Minibinder mutants against an oxidoreductase-like domain-containing protein

The target was an oxidoreductase-like domain-containing protein from Gammaproteobacteria.

Target sequence: MSIKPDRITAMQQIIDAVKAEFPLYQQDTFTCGPDNSCVGCPKKLMDLVDTELQYWQHQLDRGIAPGFDDLNQFGKMCKNVRRALVRNNRITA

Starting binder sequence: SLEAKRAKNLGMEILFIIFLVLLMEMAGRYVERLKKKSGSKNVEITRENAREFLKEAISLYKDDESRKELEESIEEMVDVAIMLLQEYAN

Predicted complex (target, then binder):
């Protein structure tokens, strides 16, 4: 409709959207402890997302396209992390 | 518009970005099957063809949540699907 992304463009769009919404690099004294909250700590989840995001950004910078499975795995991880952030009031729904 | 409504949150935006890539990669093969079935070099893309195409693409998702969300959006995606398929129809 508006854009016809290939796999490289699609992954870049996902990376950019994640960077815009997730507090990847905030220094935050509150963490989701296993004692008091859902499955994962927001800071730990941000570190996991950042690690995968940096890996894929590096691949894209080299012109290496992700596979469809790579897109789905990264997208699913981001979707699950977003759900956890919403539950912990770190971002809006 | 319709896409904006369904993509209010990042999770849905990501899902539709990925799904659109899948549709673009499948479109050519789907149209080739239509041409083969009809025996014609030129085929008309109908709304029913587009729905069938969308359902086929959705069926490749193993995740129940993703499939359900995409199934609920089929009617909103029909026009995009027609546009993609028509690029291969001639």
């Amino acid at each position: 409709m508006s854009i016809k992304p290939d796999r490289i463009t699609a992954m870049q769009q996902i990376i950019d959207a994640v960077k815009a919404e997730f507090p990847l690099y905030q220094q935050d004294t509150f963490t989701c402890g296993p004692d008091n909250s859902c499955v994962g700590c927001p800071k730990k989840l941000m570190d996991l997302v950042d690690t995968e995001l940096q890996y894929w950004q590096h691949q894209l910078d080299r012109g290496i396209a992700p596979g469809f499975d790579d897109l789905n795995q990264f997208g699913k991880m981001c979707k699950n992390v977003r759900r956890a952030l919403v539950r912990n009031n770190r971002i809006t729904a | 518009s319709l896409e904006a409504k369904r993509a209010k949150n990042l999770g849905m935006e990501i899902l539709f970005i990925i799904f659109l890539v899948l549709l673009m990669e499948m479109a050519g093969r789907y149209v080739e099957r239509l041409k083969k079935k009809s025996g014609s070099k030129n085929v008309e893309i109908t709304r029913e063809n587009a729905r069938e195409f969308l359902k086929e693409a959705i069926s490749l998702y193993k995740d129940d949540e993703s499939r359900k969300e995409l199934e609920e959006s089929i009617e909103e995606m029909v026009d995009v699907a027609i546009m993609l398929l028509q690029e291969y129809a001639n």

All structures and binding effects described here were predicted by computation, and none was measured experimentally.

1. The binder replacement Ile17Lys ranked worse than the starting design, which remained the reference. Ile17, in helix 2, had rested against target Ala10 and Ile14. Lysine kept Ala10 and hydrogen-bonded to target Gln13 but left Ile14, while binder Leu10 lost target Phe22. The hydrogen bond apparently did not repay the lost nonpolar packing.

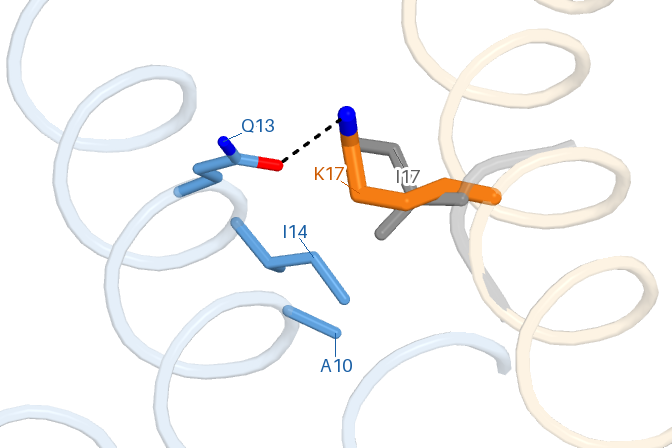
Ile17Lys beside target Ala10, Gln13 and Ile14, with the old side chain in gray, the new one in orange and target residues in blue. In every panel, a dashed line is a polar contact in that particular model; the description keeps to bonds found in a majority of the models.

2. Met24Trp was predicted to be advantageous and became the reference. Both side chains lay against Lys4 and Pro5 in the target's N-terminal loop, and binder Val21 gained a contact with target Arg7. The broad indole probably covered the proline ring and the lysine's aliphatic stem better than flexible methionine had.

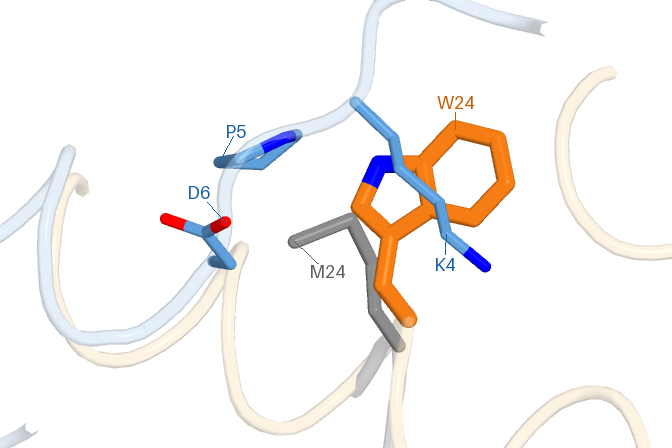
Met24Trp with target Lys4, Pro5 and Asp6.

3. The Trp24Leu mutant was expected to be a weaker binder, so Trp24 stayed. Leucine only grazed target Lys4 and gave up Pro5, suggesting that hydrophobic character was insufficient here without the reach or flat face of a ring.

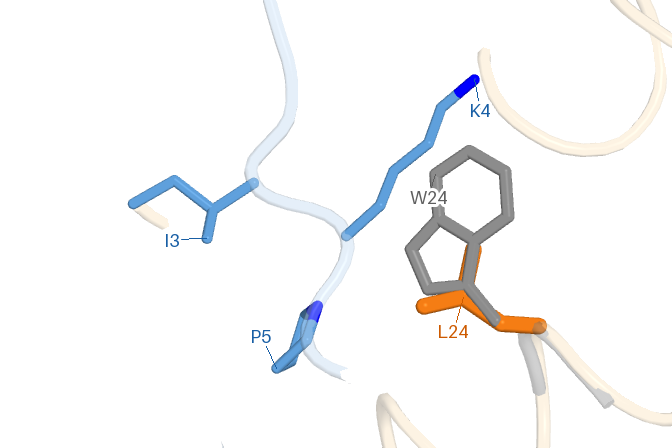
Trp24Leu with target Ile3, Lys4 and Pro5.

4. Glu13Val, in binder helix 2, ranked worse and was dropped. Glutamate had made only marginal contact with target Ala17, and valine made none that persisted. So small a difference did not explain the result, although valine's lower helix propensity may have contributed.

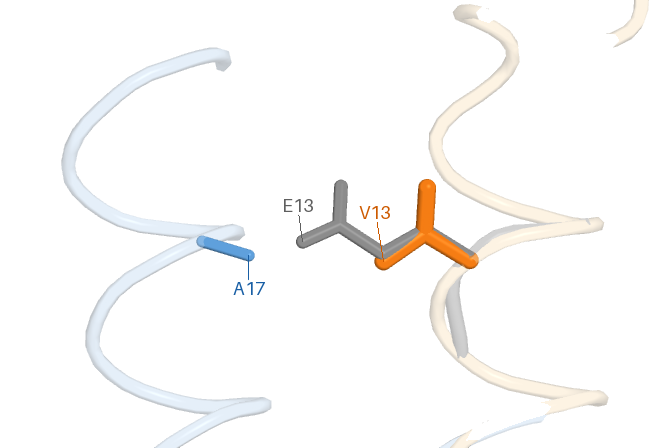
Glu13Val with target Ala17.

5. Lys8Trp and Asn9Tyr, made together in a binder loop, were predicted to be severely damaging and were not kept. Lys8 had had no lasting target partner, and Asn9 had just brushed target Arg82. Neither aromatic ring settled against the target, though binder Arg6 gained a salt bridge to target Glu21. The contacts did not account for a loss this large.

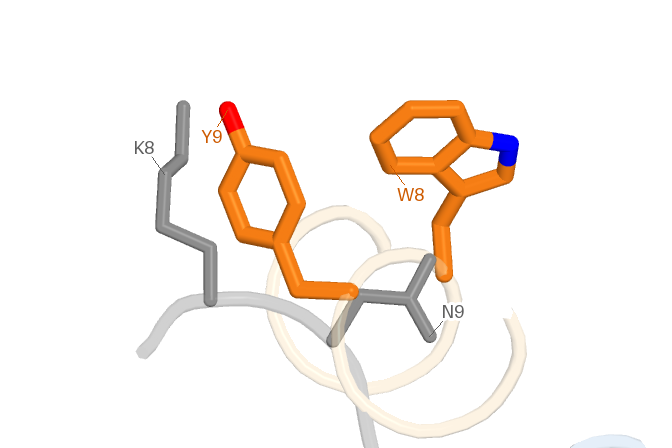
Lys8Trp and Asn9Tyr, with the old binder laid onto the new pose and no target residue near enough to draw.

6. Ile14Trp ranked far worse, leaving the reference unchanged. Binder Ile14, in helix 2, had fitted against target Ile14 and Gly75, whereas the mutant could not be placed reliably on the target. Glycine allows a neighbouring helix to approach closely, and the space there was probably too tight for an indole.

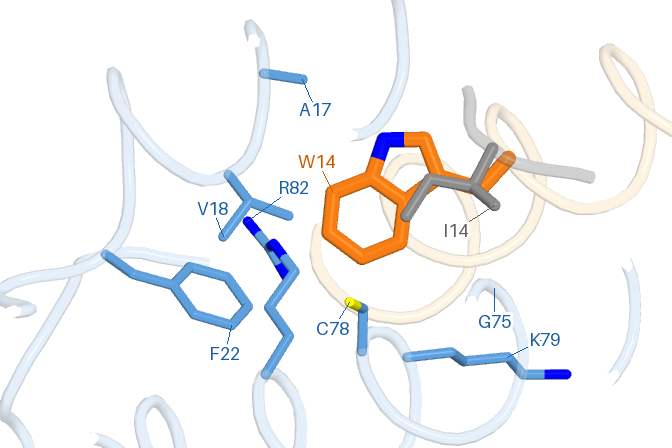
Ile14Trp with target Ala17, Val18, Phe22, Gly75, Cys78, Lys79 and Arg82.

7. Glu69Ile, in binder helix 4, was predicted to be tolerated, with no gain, and was not carried forward. The salt bridge to target Lys79 gave way to a glancing contact with the same residue. That charge pair seemed to contribute little by itself, as is common where water competes for both charges.

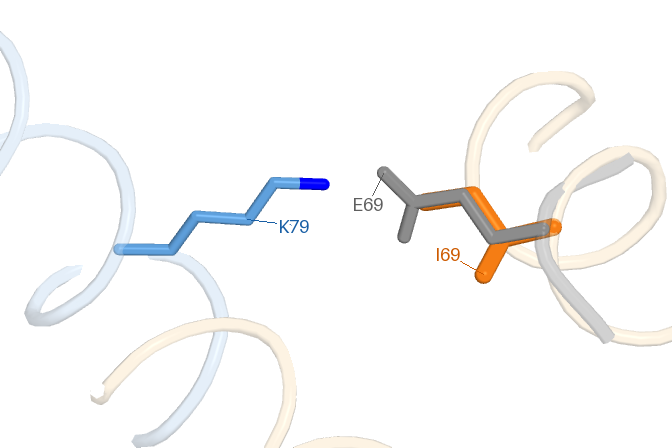
Glu69Ile with target Lys79.

8. The Leu20Phe mutant ranked about level with the reference, which was retained. Leucine, in helix 2, had leaned on target Pro5, while phenylalanine only skimmed it. The larger ring appeared to find no additional surface to cover.

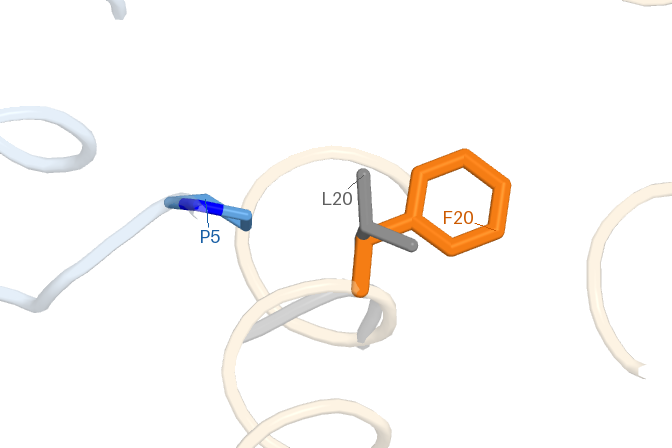
Leu20Phe with target Pro5.

9. The double mutant Glu25Val and Tyr61Phe was expected to be a much weaker binder and was set aside. In the reference, Glu25 in helix 2 formed a salt bridge with target Arg7, and Tyr61 in a binder loop lay against target Phe68. The mutant gave no dependable binding geometry. Loss of the charge pair was a plausible cause, but its effect could not be separated from loss of the tyrosine hydroxyl.

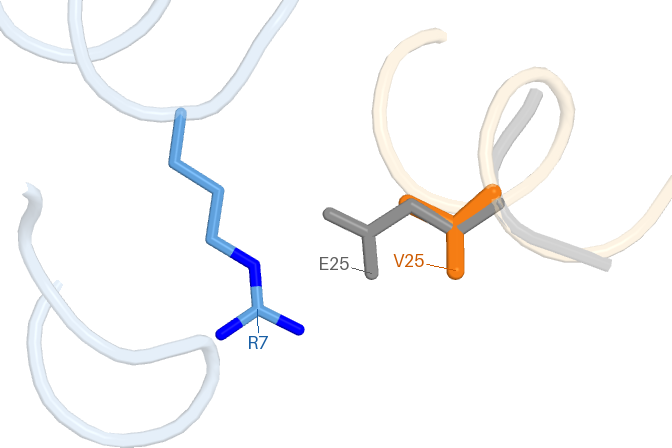
Glu25Val with target Arg7, the mutant laid onto the earlier design's pose.

10. Ile18Trp was predicted to be highly damaging, and Ile18 was kept. This helix 2 residue had nestled among target Ile14, Phe68, Leu71 and Asn72. With tryptophan, the binder's placement became uncertain, probably because the mostly nonpolar pocket could not accept the extra bulk.

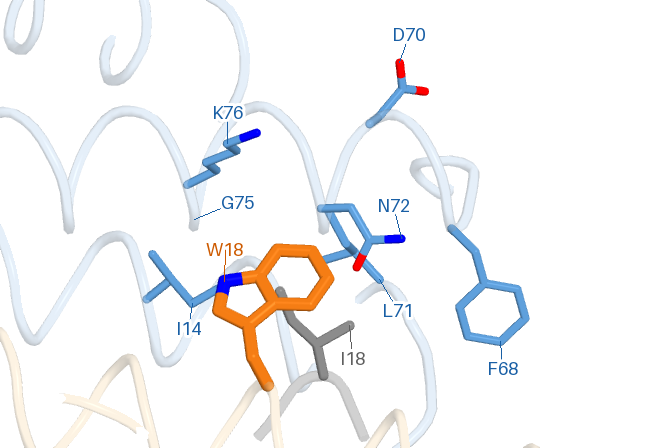
Ile18Trp with target Ile14, Phe68, Asp70, Leu71, Asn72, Gly75 and Lys76.

11. Leu20Ile combined with Ser66Thr ranked better, and both entered the reference. Ile20 met target Pro5 as leucine had, while position 66, in helix 4, had no consistent target contact before or after. Target Phe68 lost binder Ile18 but gained binder Val21 and Glu25. A small resettling of helix 2 may have helped, but neither replacement could be credited alone.

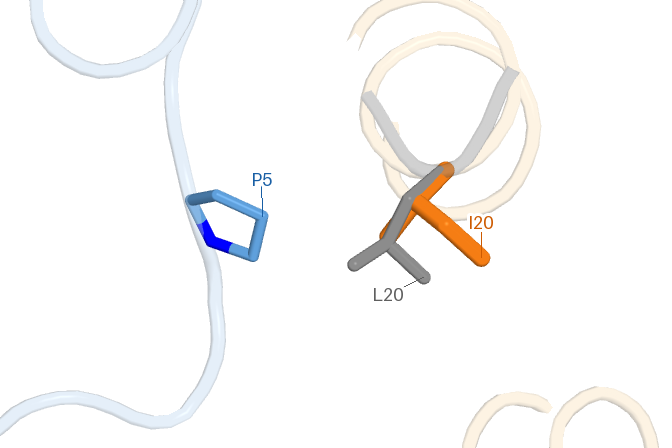
Leu20Ile with target Pro5.

12. Trp24Tyr was predicted to be tolerated, ranking about the same, so the reference kept tryptophan. Trp24 had covered target Ile3, Lys4 and Pro5. Tyrosine held Lys4 and Pro5 but not Ile3, and binder Ile20 slipped off Pro5. Taken with the methionine and leucine results, this suggested that an aromatic face mattered more than the particular ring.

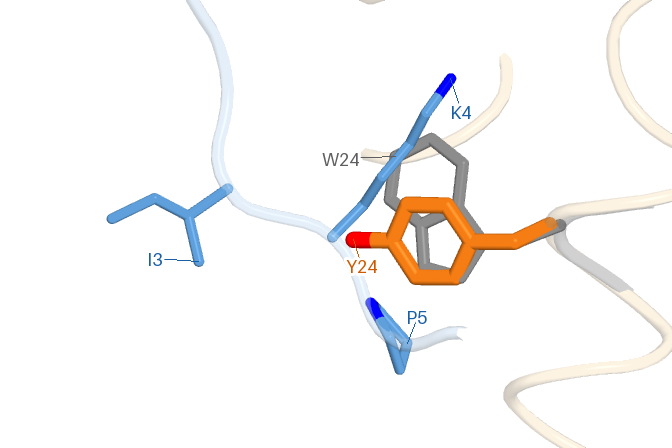
Trp24Tyr with target Ile3, Lys4 and Pro5.

13. Ile20Val with Glu65Lys ranked worse, and neither was retained. Valine preserved the contact with target Pro5, and binder Leu10 picked up target Arg82. Glu65, in helix 4, had formed salt bridges with target Lys79 and Arg83, whereas lysine put a positive charge beside Arg83. Repulsion in place of attraction was the likelier cause, though the replacements were not tested separately.

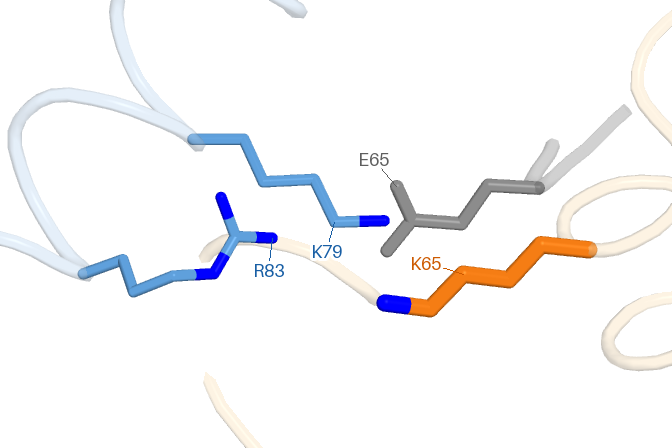
Glu65Lys with target Lys79 and Arg83.

14. Together, Leu10Tyr and Ile18Tyr were predicted to be severely damaging, and the reference stood. Binder Leu10 had sat among target Ala17, Val18, Glu21 and Phe22, and binder Ile18 against target Ile14, Leu71 and Asn72. No trustworthy arrangement of the mutant complex emerged. Either site, or both, may have lacked room for a phenol ring.

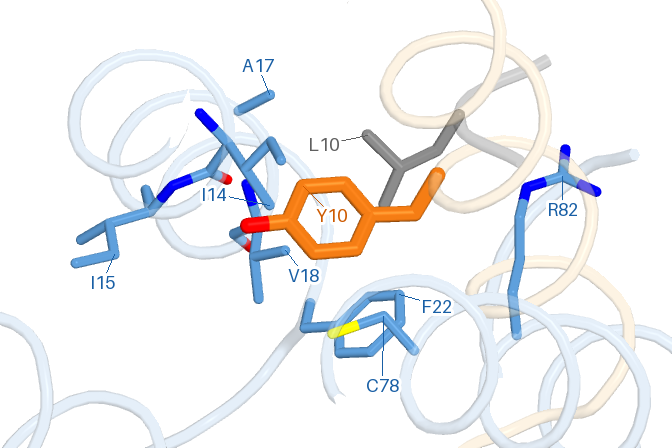
Leu10Tyr laid onto the earlier design's pose, with target Ile14, Ile15, Ala17, Val18, Phe22, Cys78 and Arg82.

15. Ile18Asn ranked far worse and was discarded. Isoleucine had engaged target Ile14, Leu71 and Asn72, but the asparagine mutant's position on the target was unresolved. Since asparagine is no larger, the cost of burying a polar amide was a likelier explanation than crowding. Alongside the aromatic replacements, this pointed to a pocket selective for both size and nonpolar character.

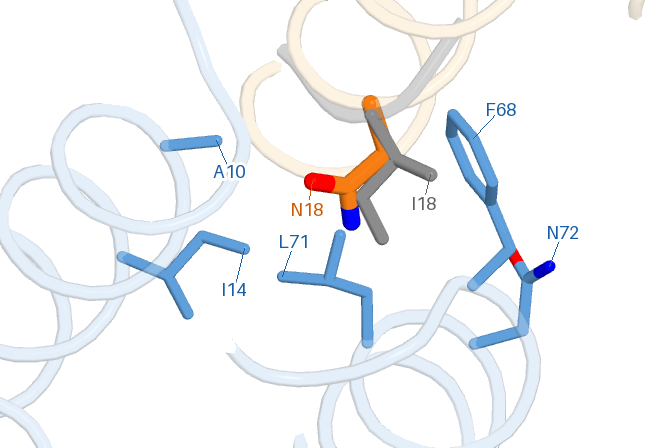
Ile18Asn laid onto the earlier design's pose, with target Ala10, Ile14, Phe68, Leu71 and Asn72.

16. The Ile20Glu mutant was expected to be a stronger binder and became the reference. Glutamate lay against target Pro5 just as isoleucine had, so the contacts did not explain the gain. Every side chain tried here had reached Pro5 to some degree, consistent with a partly exposed edge position. Glutamate's methylenes may have supplied that contact while its carboxylate stayed in water.

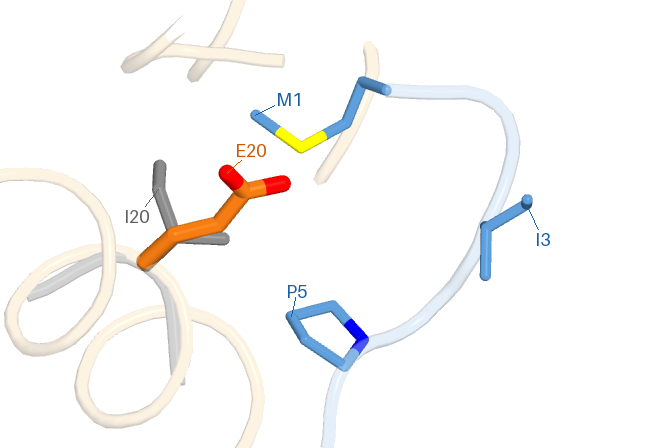
Ile20Glu with target Met1, Ile3 and Pro5.

The best design overall was mutant 16, which ranked far better than the start and differed from it by Leu20Glu, Met24Trp and Ser66Thr. Its interface was predicted with confidence.

Final binder sequence: SLEAKRAKNLGMEILFIIFEVLLWEMAGRYVERLKKKSGSKNVEITRENAREFLKEAISLYKDDETRKELEESIEEMVDVAIMLLQEYAN

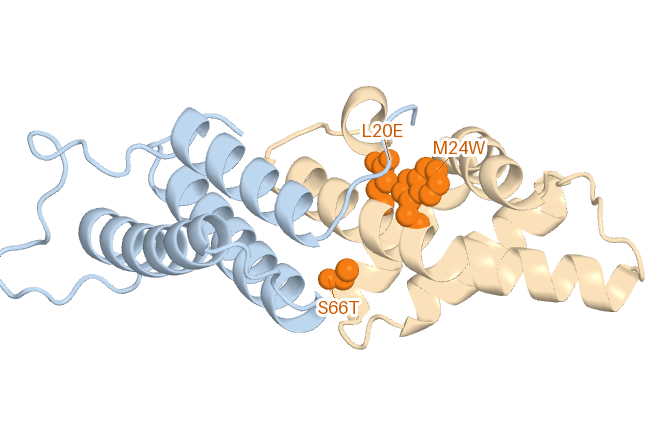
The whole final complex, with the target in pale blue, the binder in pale orange and side chains that differ from the start as orange spheres.

Against this target, the predictions favored a row of medium-sized aliphatic side chains on binder helix 2. In the final model, Leu10 occupied the patch around target Val18 and Phe22, and binder Ile14, Ile17 and Ile18 surrounded target Ile14. Binder Val21 lay along target Pro5 to Arg7, and binder Leu22 met target Phe68. At binder position 24, the predictions preferred tryptophan or tyrosine over target Lys4 and Pro5. Position 20 was more permissive, with glutamate ranking best.

Around this core, the favored design set acidic residues against the target's basic ones: binder Glu25, Asp63, Glu65 and Glu69 paired with target Arg7, Lys76, Arg83 and Lys79, respectively. Glu69 appeared dispensable, while the case for keeping Glu25 and Glu65 rested on double mutants. In the binder, the predictions argued against valine at 13, lysine at 17, leucine at 24 and, less certainly, tyrosine at 10 and a positive charge at 65. They strongly disfavored paired aromatics at 8 and 9, tryptophan at 14, and either a bulky ring or a polar amide at 18.